The target is a GST N-terminal domain-containing protein from Salinivibrio.

Target sequence: MNSHIWRHLKIRPDDPEGNIMADLNGLSLYHKEHCPFCHKVRAVMTELKLDIPLVDMNANAEEWQRLQTEGGKGMVPCLRIDQGGETQWMYESDDIIEYLRDNFA

Starting antibody Fv, numbered sequentially along each chain: VH: EVQLVQSGAEVKKPGSSVKVSCKASGGSSSIDVLSWVRQAPGQGLEWMGVIVTIIDTTNYAQKFQGRVTITADESTSTAYMELSSLRSEDTAVYYCARASDSSYAFGSWGQGTLVTVSS VL: NFMLTQPHSVSESPGKTVTISCTRSSGSIESDSLQWYQQRPGSAPTTVIYEGTFRPSGVPDRFSGSIDSSSNSASLTISGLKTEDEADYYCQSSDVIKNISVFGGGTKLTVL

Co-folded model of the target and the binder:
Amino acid sequence: MNSHIWRHLKIRPDDPEGNIMADLNGLSLYHKEHCPFCHKVRAVMTELKLDIPLVDMNANAEEWQRLQTEGGKGMVPCLRIDQGGETQWMYESDDIIEYLRDNFA
Amino acid sequence: EVQLVQSGAEVKKPGSSVKVSCKASGGSSSIDVLSWVRQAPGQGLEWMGVIVTIIDTTNYAQKFQGRVTITADESTSTAYMELSSLRSEDTAVYYCARASDSSYAFGSWGQGTLVTVSS
Amino acid sequence: NFMLTQPHSVSESPGKTVTISCTRSSGSIESDSLQWYQQRPGSAPTTVIYEGTFRPSGVPDRFSGSIDSSSNSASLTISGLKTEDEADYYCQSSDVIKNISVFGGGTKLTVL
């Protein structure tokens, strides 16, 4: 469940998140350009006009190793979510898409 | 946990065509990346081709090029495989198999459809 | 473009360990992810190893996978063999850029 994920204009009035417009801080998509499941997620990011940073596994061996060790699986796509000093690694394109639609649509 | 349910067994004459359906349900029920794999009696698994609906692309094993057509309808979550110019050696169980992630590992398999080609 | 070669059959006694090999003919075994499937008679295949070494939920930990880059091969190892492990086993890998999937020829495991 993503009930712990806050939407725009959350109840913290002094919150500097700025997550309403371009508050994509802490999000990055671990991906490969030619992977069709990664393309599926990137298409939703385009539809929702989200400028989430892309981390290309073919171009970044250190981050590929990080995905395997810290995320627990060497699989893409994976959405990395850094919030409150904690990192969540969200696998499965359909789950990532559901997260994006629930939080930014 | 996508489930794949295939159409029923068929008996065909040489020279005819067969079209097998594969309906995805549960989970997202999207086709996404789906292959057809056949198995003749007593033989191994033989990959026939794939449809990648996400990028509107198909590819077929060389052996079947020109005889196989794979299509999908995402609005009904159903994929199809049509094999033409049937011969007795096309007698096999035909499986659909859906890739679950970027590895193209086949995470879901249909129950199989027996196609018998006999005169 | 590449082929995956498996032994035609292997056999071993209950309680023992068996290893089934899968050798790739061209390109590196590490270039594309490698899967292992189990198929019992009359049934569709089921995944026992994906991405070379990982087990799906519900697969006993006596199933393990490994990759040996020096011999350009993968192995499925089944320890503590049970009679229920008697099945056909297939390795599989896909070139996701070319959208090609390749199965090995299959290995019949006999537990006797």

All structures and changes in binding described here are computational predictions, not experimental observations.

## Mutant 1

Heavy-chain S28D/S30N leaves the modelled interface about the same. In CDR-H1, S28 hydrogen-bonds to target D94, whereas aspartate loses that bond and brings like charges together. Position 30 only grazes the target as either residue. The starting design remains the parent.

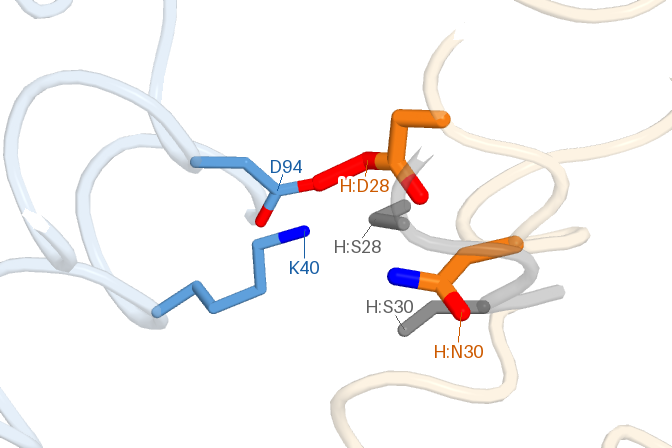
Heavy-chain S28D/S30N near target K40 and D94, with old side chains gray, new ones orange and target residues blue. Each close-up shows one of several predicted models, with close polar atoms joined by dashes; the text counts only contacts that most of the models share.

## Mutant 2

With heavy-chain I55F/A99I, the modelled interface improves. In CDR-H2, I55 reaches only target H39, while the broader phenylalanine also covers target H34, C35 and P36. In CDR-H3, isoleucine rests against target F37, which A99 hardly reaches. Fuller hydrophobic packing probably helps, although the pose and other CDR-H3 contacts also shift, and neither substitution can be credited alone. This mutant becomes the parent.

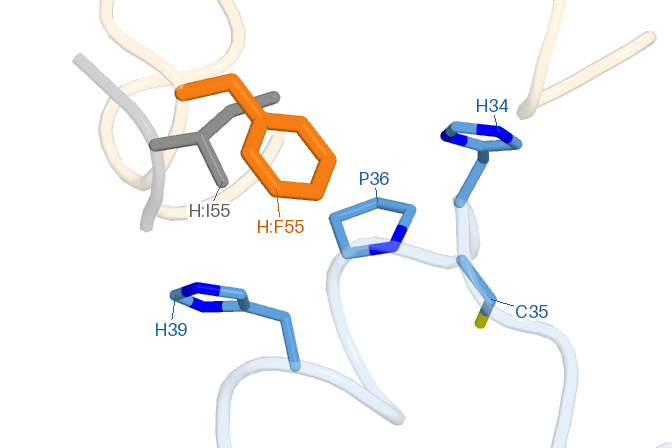
Heavy-chain I55F with target H34, C35, P36 and H39.

## Mutant 3

Heavy-chain V52L/D101W makes the modelled interface deteriorate sharply. In the parent, V52 of CDR-H2 touches target P36, and D101 of CDR-H3 lies against target F37 and hydrogen-bonds to target S93. The mutant cannot be placed reliably, so its contacts are unknown. Tryptophan may be too bulky for this polar site, but leucine could also contribute. Both are dropped.

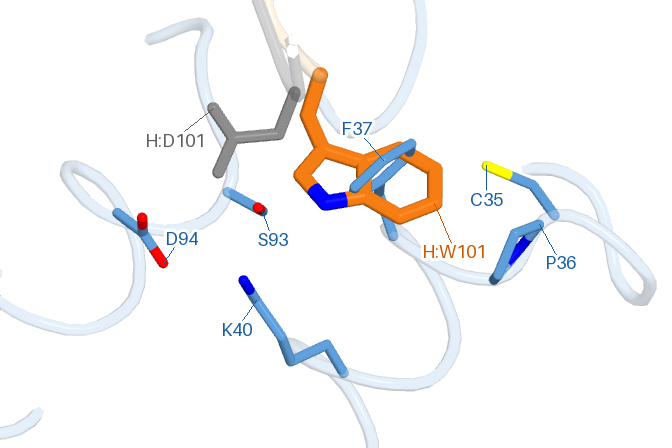
Heavy-chain D101W laid onto the parent's pose, with target C35, P36, F37, K40, S93 and D94.

## Mutant 4

The modelled interface holds level with heavy-chain I54V/Y104R. The shorter valine in CDR-H2 keeps target P36 but loses target H39 and K40. In CDR-H3, arginine preserves tyrosine's contact with target M75 and its hydrogen bond to the target V76 backbone, and adds target F37. Loss and gain may cancel. The parent stays.

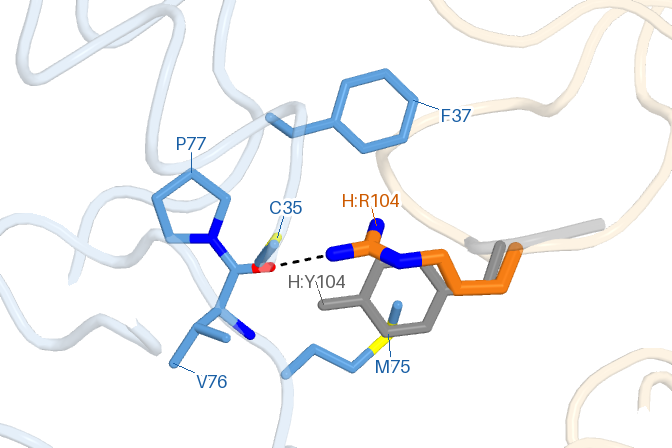
Heavy-chain Y104R among target C35, F37, M75, V76 and P77.

## Mutant 5

Under heavy-chain V33A/D101R, the modelled interface deteriorates severely. No trustworthy pose emerges, so explanations rest on the parent. Alanine would likely shrink the contact that V33 of CDR-H1 makes with target P36 and F37, and a long, positive arginine may not fit where aspartate bonds to target S93. Neither is kept.

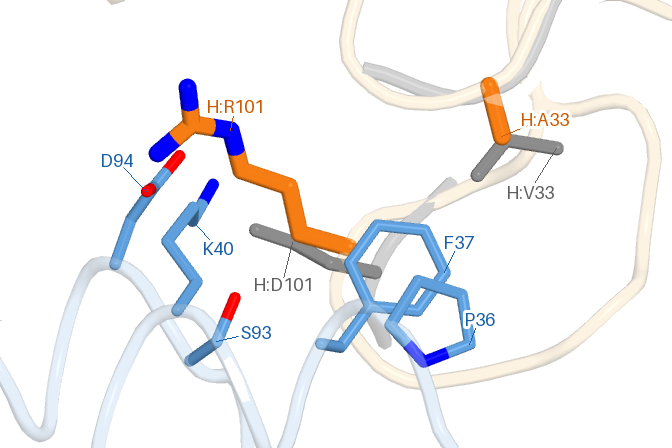
Heavy-chain V33A/D101R laid onto the parent's pose, with target P36, F37, K40, S93 and D94.

## Mutant 6

Heavy-chain S103G/light-chain F54Y improves the modelled interface. In CDR-L2, tyrosine retains phenylalanine's contact with target K73 and adds target M75, both long side chains that suit an aromatic face. Heavy-chain position 103 only brushes that methionine before and after. Other heavy-chain contacts rearrange, with Y104 trading target M75 for C35, so the source of the gain is uncertain. Both substitutions enter the parent.

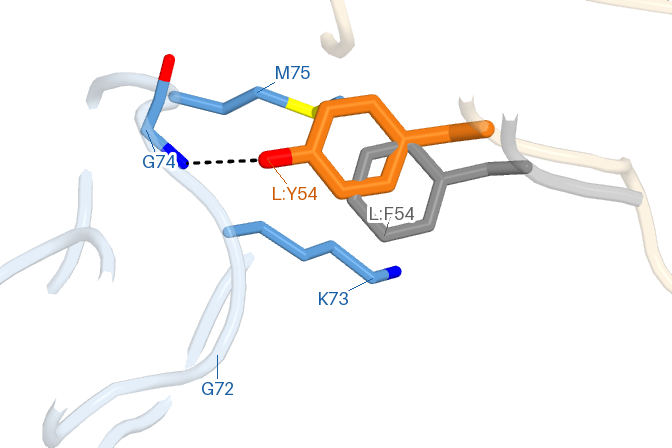
Light-chain F54Y beside target G72, K73, G74 and M75.

## Mutant 7

With light-chain Y54E, the modelled interface deteriorates. Tyrosine lies against target K73 and M75, while glutamate makes no lasting contact, even with the oppositely charged lysine. This loop appears to prefer a ring to a complementary charge. The parent keeps tyrosine.

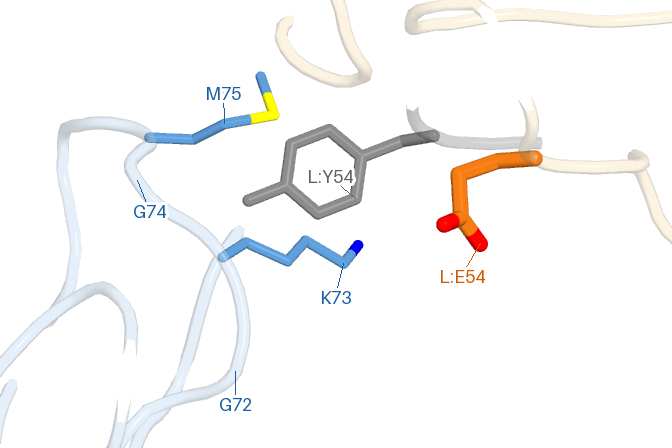
Light-chain Y54E beside target G72, K73, G74 and M75.

## Mutant 8

Heavy-chain S28Y/F55S causes the modelled interface to deteriorate. Y28 touches target D94 and exchanges serine's hydrogen bond there for bonds to target D95 and E98. S55 gives up phenylalanine's packing against target P36 and H39, merely skimming the latter. The missing ring plausibly outweighs the new bonds, though the effects are not separated. The parent is unchanged.

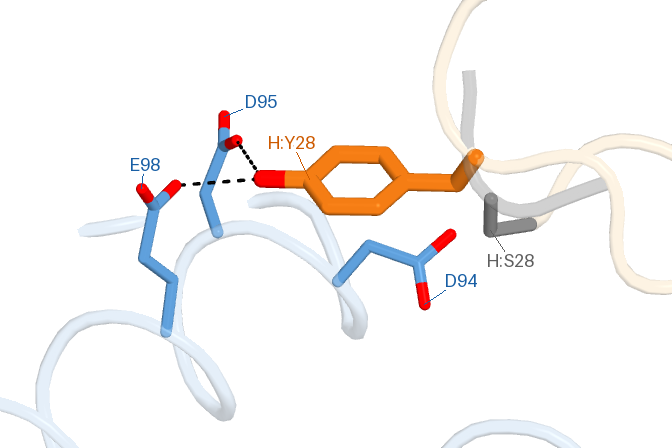
Heavy-chain S28Y with target D94, D95 and E98.

## Mutant 9

On heavy-chain S102P, the modelled interface improves. Serine hydrogen-bonds to target E92, whereas proline nestles against target M75, Y91 and E92. Wider packing, and perhaps a stiffer CDR-H3, seems worth more than the bond. Heavy-chain D101 also escapes a close like-charge approach to target E92, and heavy-chain I54 gains target F37. Proline is carried forward.

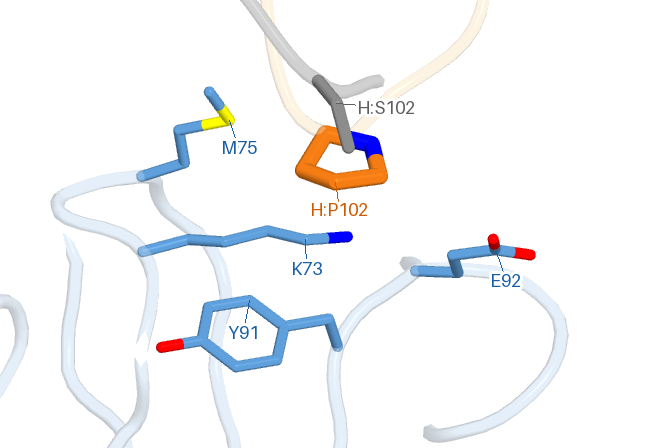
Heavy-chain S102P with target K73, M75, Y91 and E92.

## Mutant 10

Heavy-chain V33L makes little difference to the modelled interface. Both side chains contact target P36 and F37, suggesting that this hydrophobic spot tolerates an extra carbon without rewarding it. The parent retains valine.

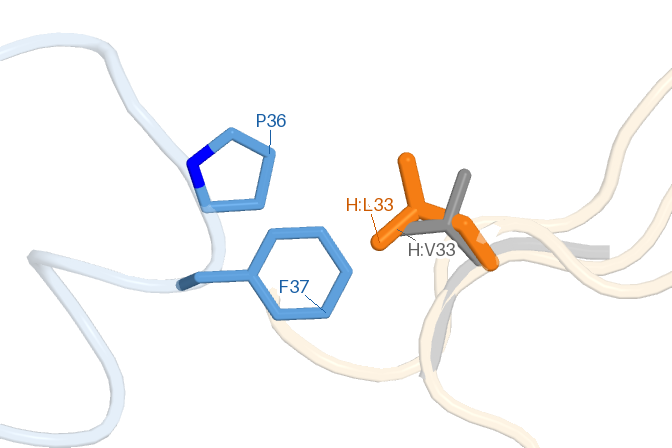
Heavy-chain V33L next to target P36 and F37.

## Mutant 11

With heavy-chain V52D/A105R, the modelled interface improves. Their own contacts do not explain it: position 52 scarcely meets target P36, and position 105 in CDR-H3 has no stable target contact, before or after. The effect may be indirect, since heavy-chain F55 regains target H34 and C35, and heavy-chain Y104 regains target P36. This mutant is the new parent.

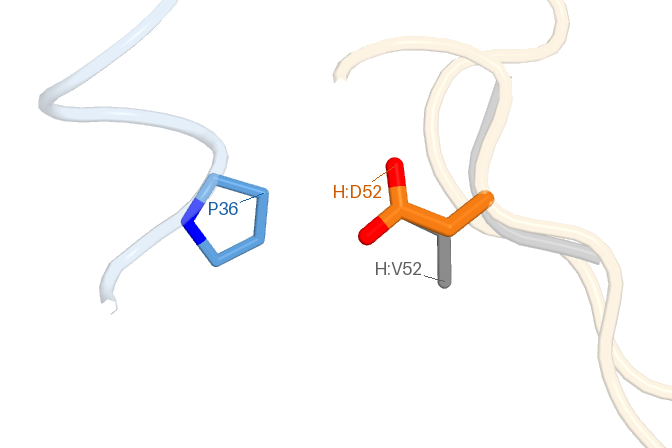
Heavy-chain V52D near target P36.

## Mutant 12

Given heavy-chain S28D alone, the modelled interface deteriorates. The hydrogen bond to target D94 again gives way to neighbouring negative charges, and heavy-chain P102 loses target Y91. Mutant 1 tolerates this substitution, but alongside heavy-chain S30N and in another parent, so the cost apparently depends on context. Serine stays.

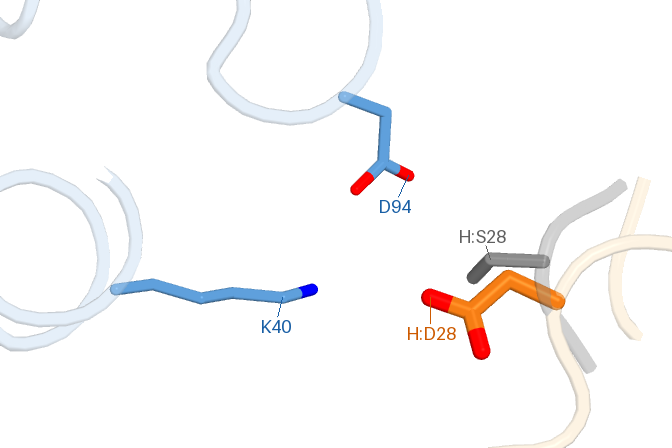
Heavy-chain S28D near target K40 and D94.

## Mutant 13

Heavy-chain V33E/D101Q makes the modelled interface deteriorate greatly. Glutamate loses most of valine's contact with target P36, while glutamine preserves aspartate's hydrogen bonds to target S93. Nearby, heavy-chain S28 loses its bond to target D94, and heavy-chain D32 leaves target F37. A charge at a hydrophobic spot may unsettle CDR-H1, though glutamine could share the blame. The pair is discarded.

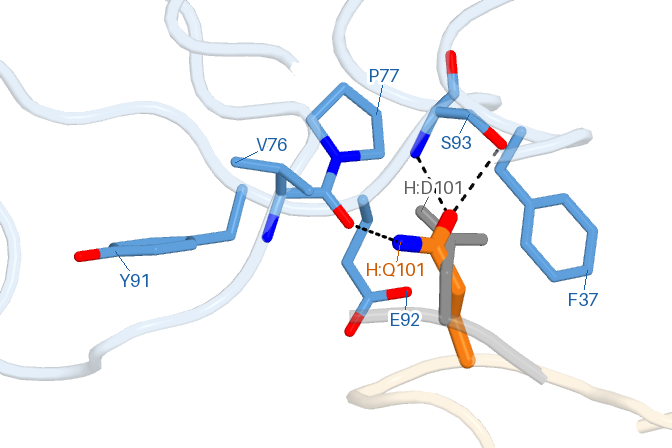
Heavy-chain D101Q with target F37, V76, P77, Y91, E92 and S93.

## Mutant 14

With light-chain E51W/I97E, the modelled interface deteriorates. Position 51 in CDR-L2 still touches target M75, and position 97 in CDR-L3 still touches target H34, so local contacts offer no explanation. The bond between heavy-chain S28 and target D94 disappears, which may contribute. The parent stands.

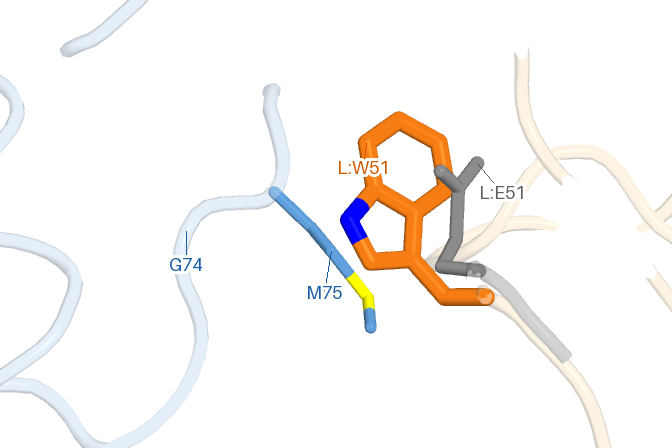
Light-chain E51W beside target G74 and M75.

## Mutant 15

Heavy-chain F55V/D101T leads the modelled interface to deteriorate. Valine holds target H39 but loses target H34, C35 and P36. Threonine keeps target F37 and hydrogen-bonds to target E92 in place of S93. Either the reduced packing or the lost bonds could be responsible, and neither substitution is adopted.

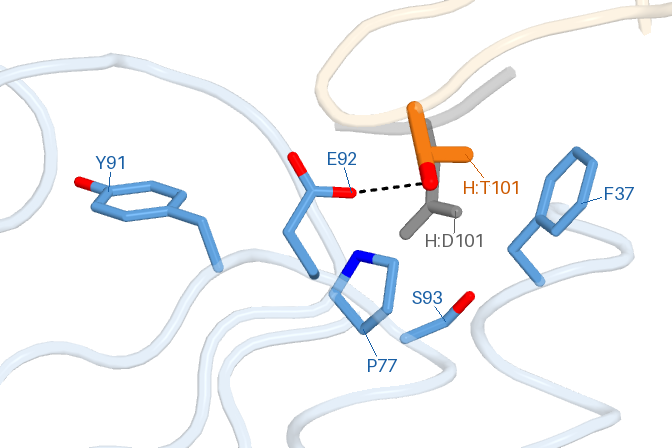
Heavy-chain D101T with target F37, P77, Y91, E92 and S93.

## Final design

Mutant 11 is the best overall, carrying heavy-chain V52D/I55F/A99I/S102P/S103G/A105R and light-chain F54Y. Its modelled interface improves greatly on the start and is predicted with confidence.

Final sequence: VH: EVQLVQSGAEVKKPGSSVKVSCKASGGSSSIDVLSWVRQAPGQGLEWMGVIDTIFDTTNYAQKFQGRVTITADESTSTAYMELSSLRSEDTAVYYCARISDPGYRFGSWGQGTLVTVSS VL: NFMLTQPHSVSESPGKTVTISCTRSSGSIESDSLQWYQQRPGSAPTTVIYEGTYRPSGVPDRFSGSIDSSSNSASLTISGLKTEDEADYYCQSSDVIKNISVFGGGTKLTVL

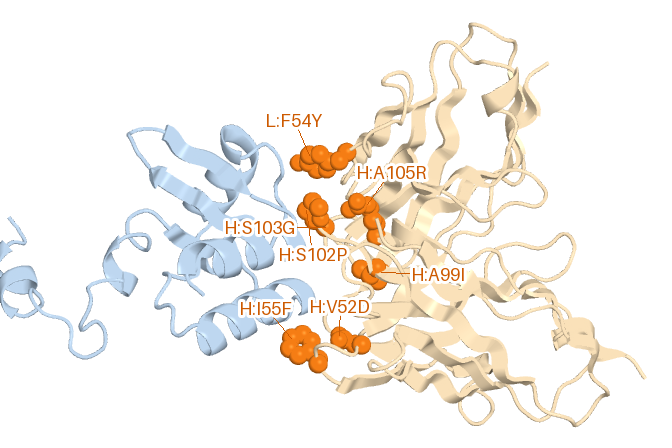
The whole final complex, with the target pale blue, the binder pale orange and side chains that differ from the start as orange spheres.

## What this target wants

The predictions favor broad hydrophobic coverage of the target from H34 to K40. On the heavy chain, that means an aromatic ring at 55, valine or leucine at 33, and aliphatic residues at 54 and 99. Mutants with smaller residues at heavy-chain 55, or alanine or glutamate at heavy-chain 33, fare worse, though each carries another substitution.

Around target M75, the predictions favor rings: proline at heavy-chain 102, which also reaches target Y91 and E92, and tyrosine rather than glutamate at light-chain 54, which also reaches target K73. Single substitutions support both choices.

At target S93 and D94, they favor compact hydrogen-bonding partners, namely heavy-chain D101 and S28. Every mutant replacing that aspartate is predicted to bind worse, always as part of a pair, so it is safest to keep it and avoid bulky residues there. An acid at heavy-chain 28, facing target D94, is also best avoided.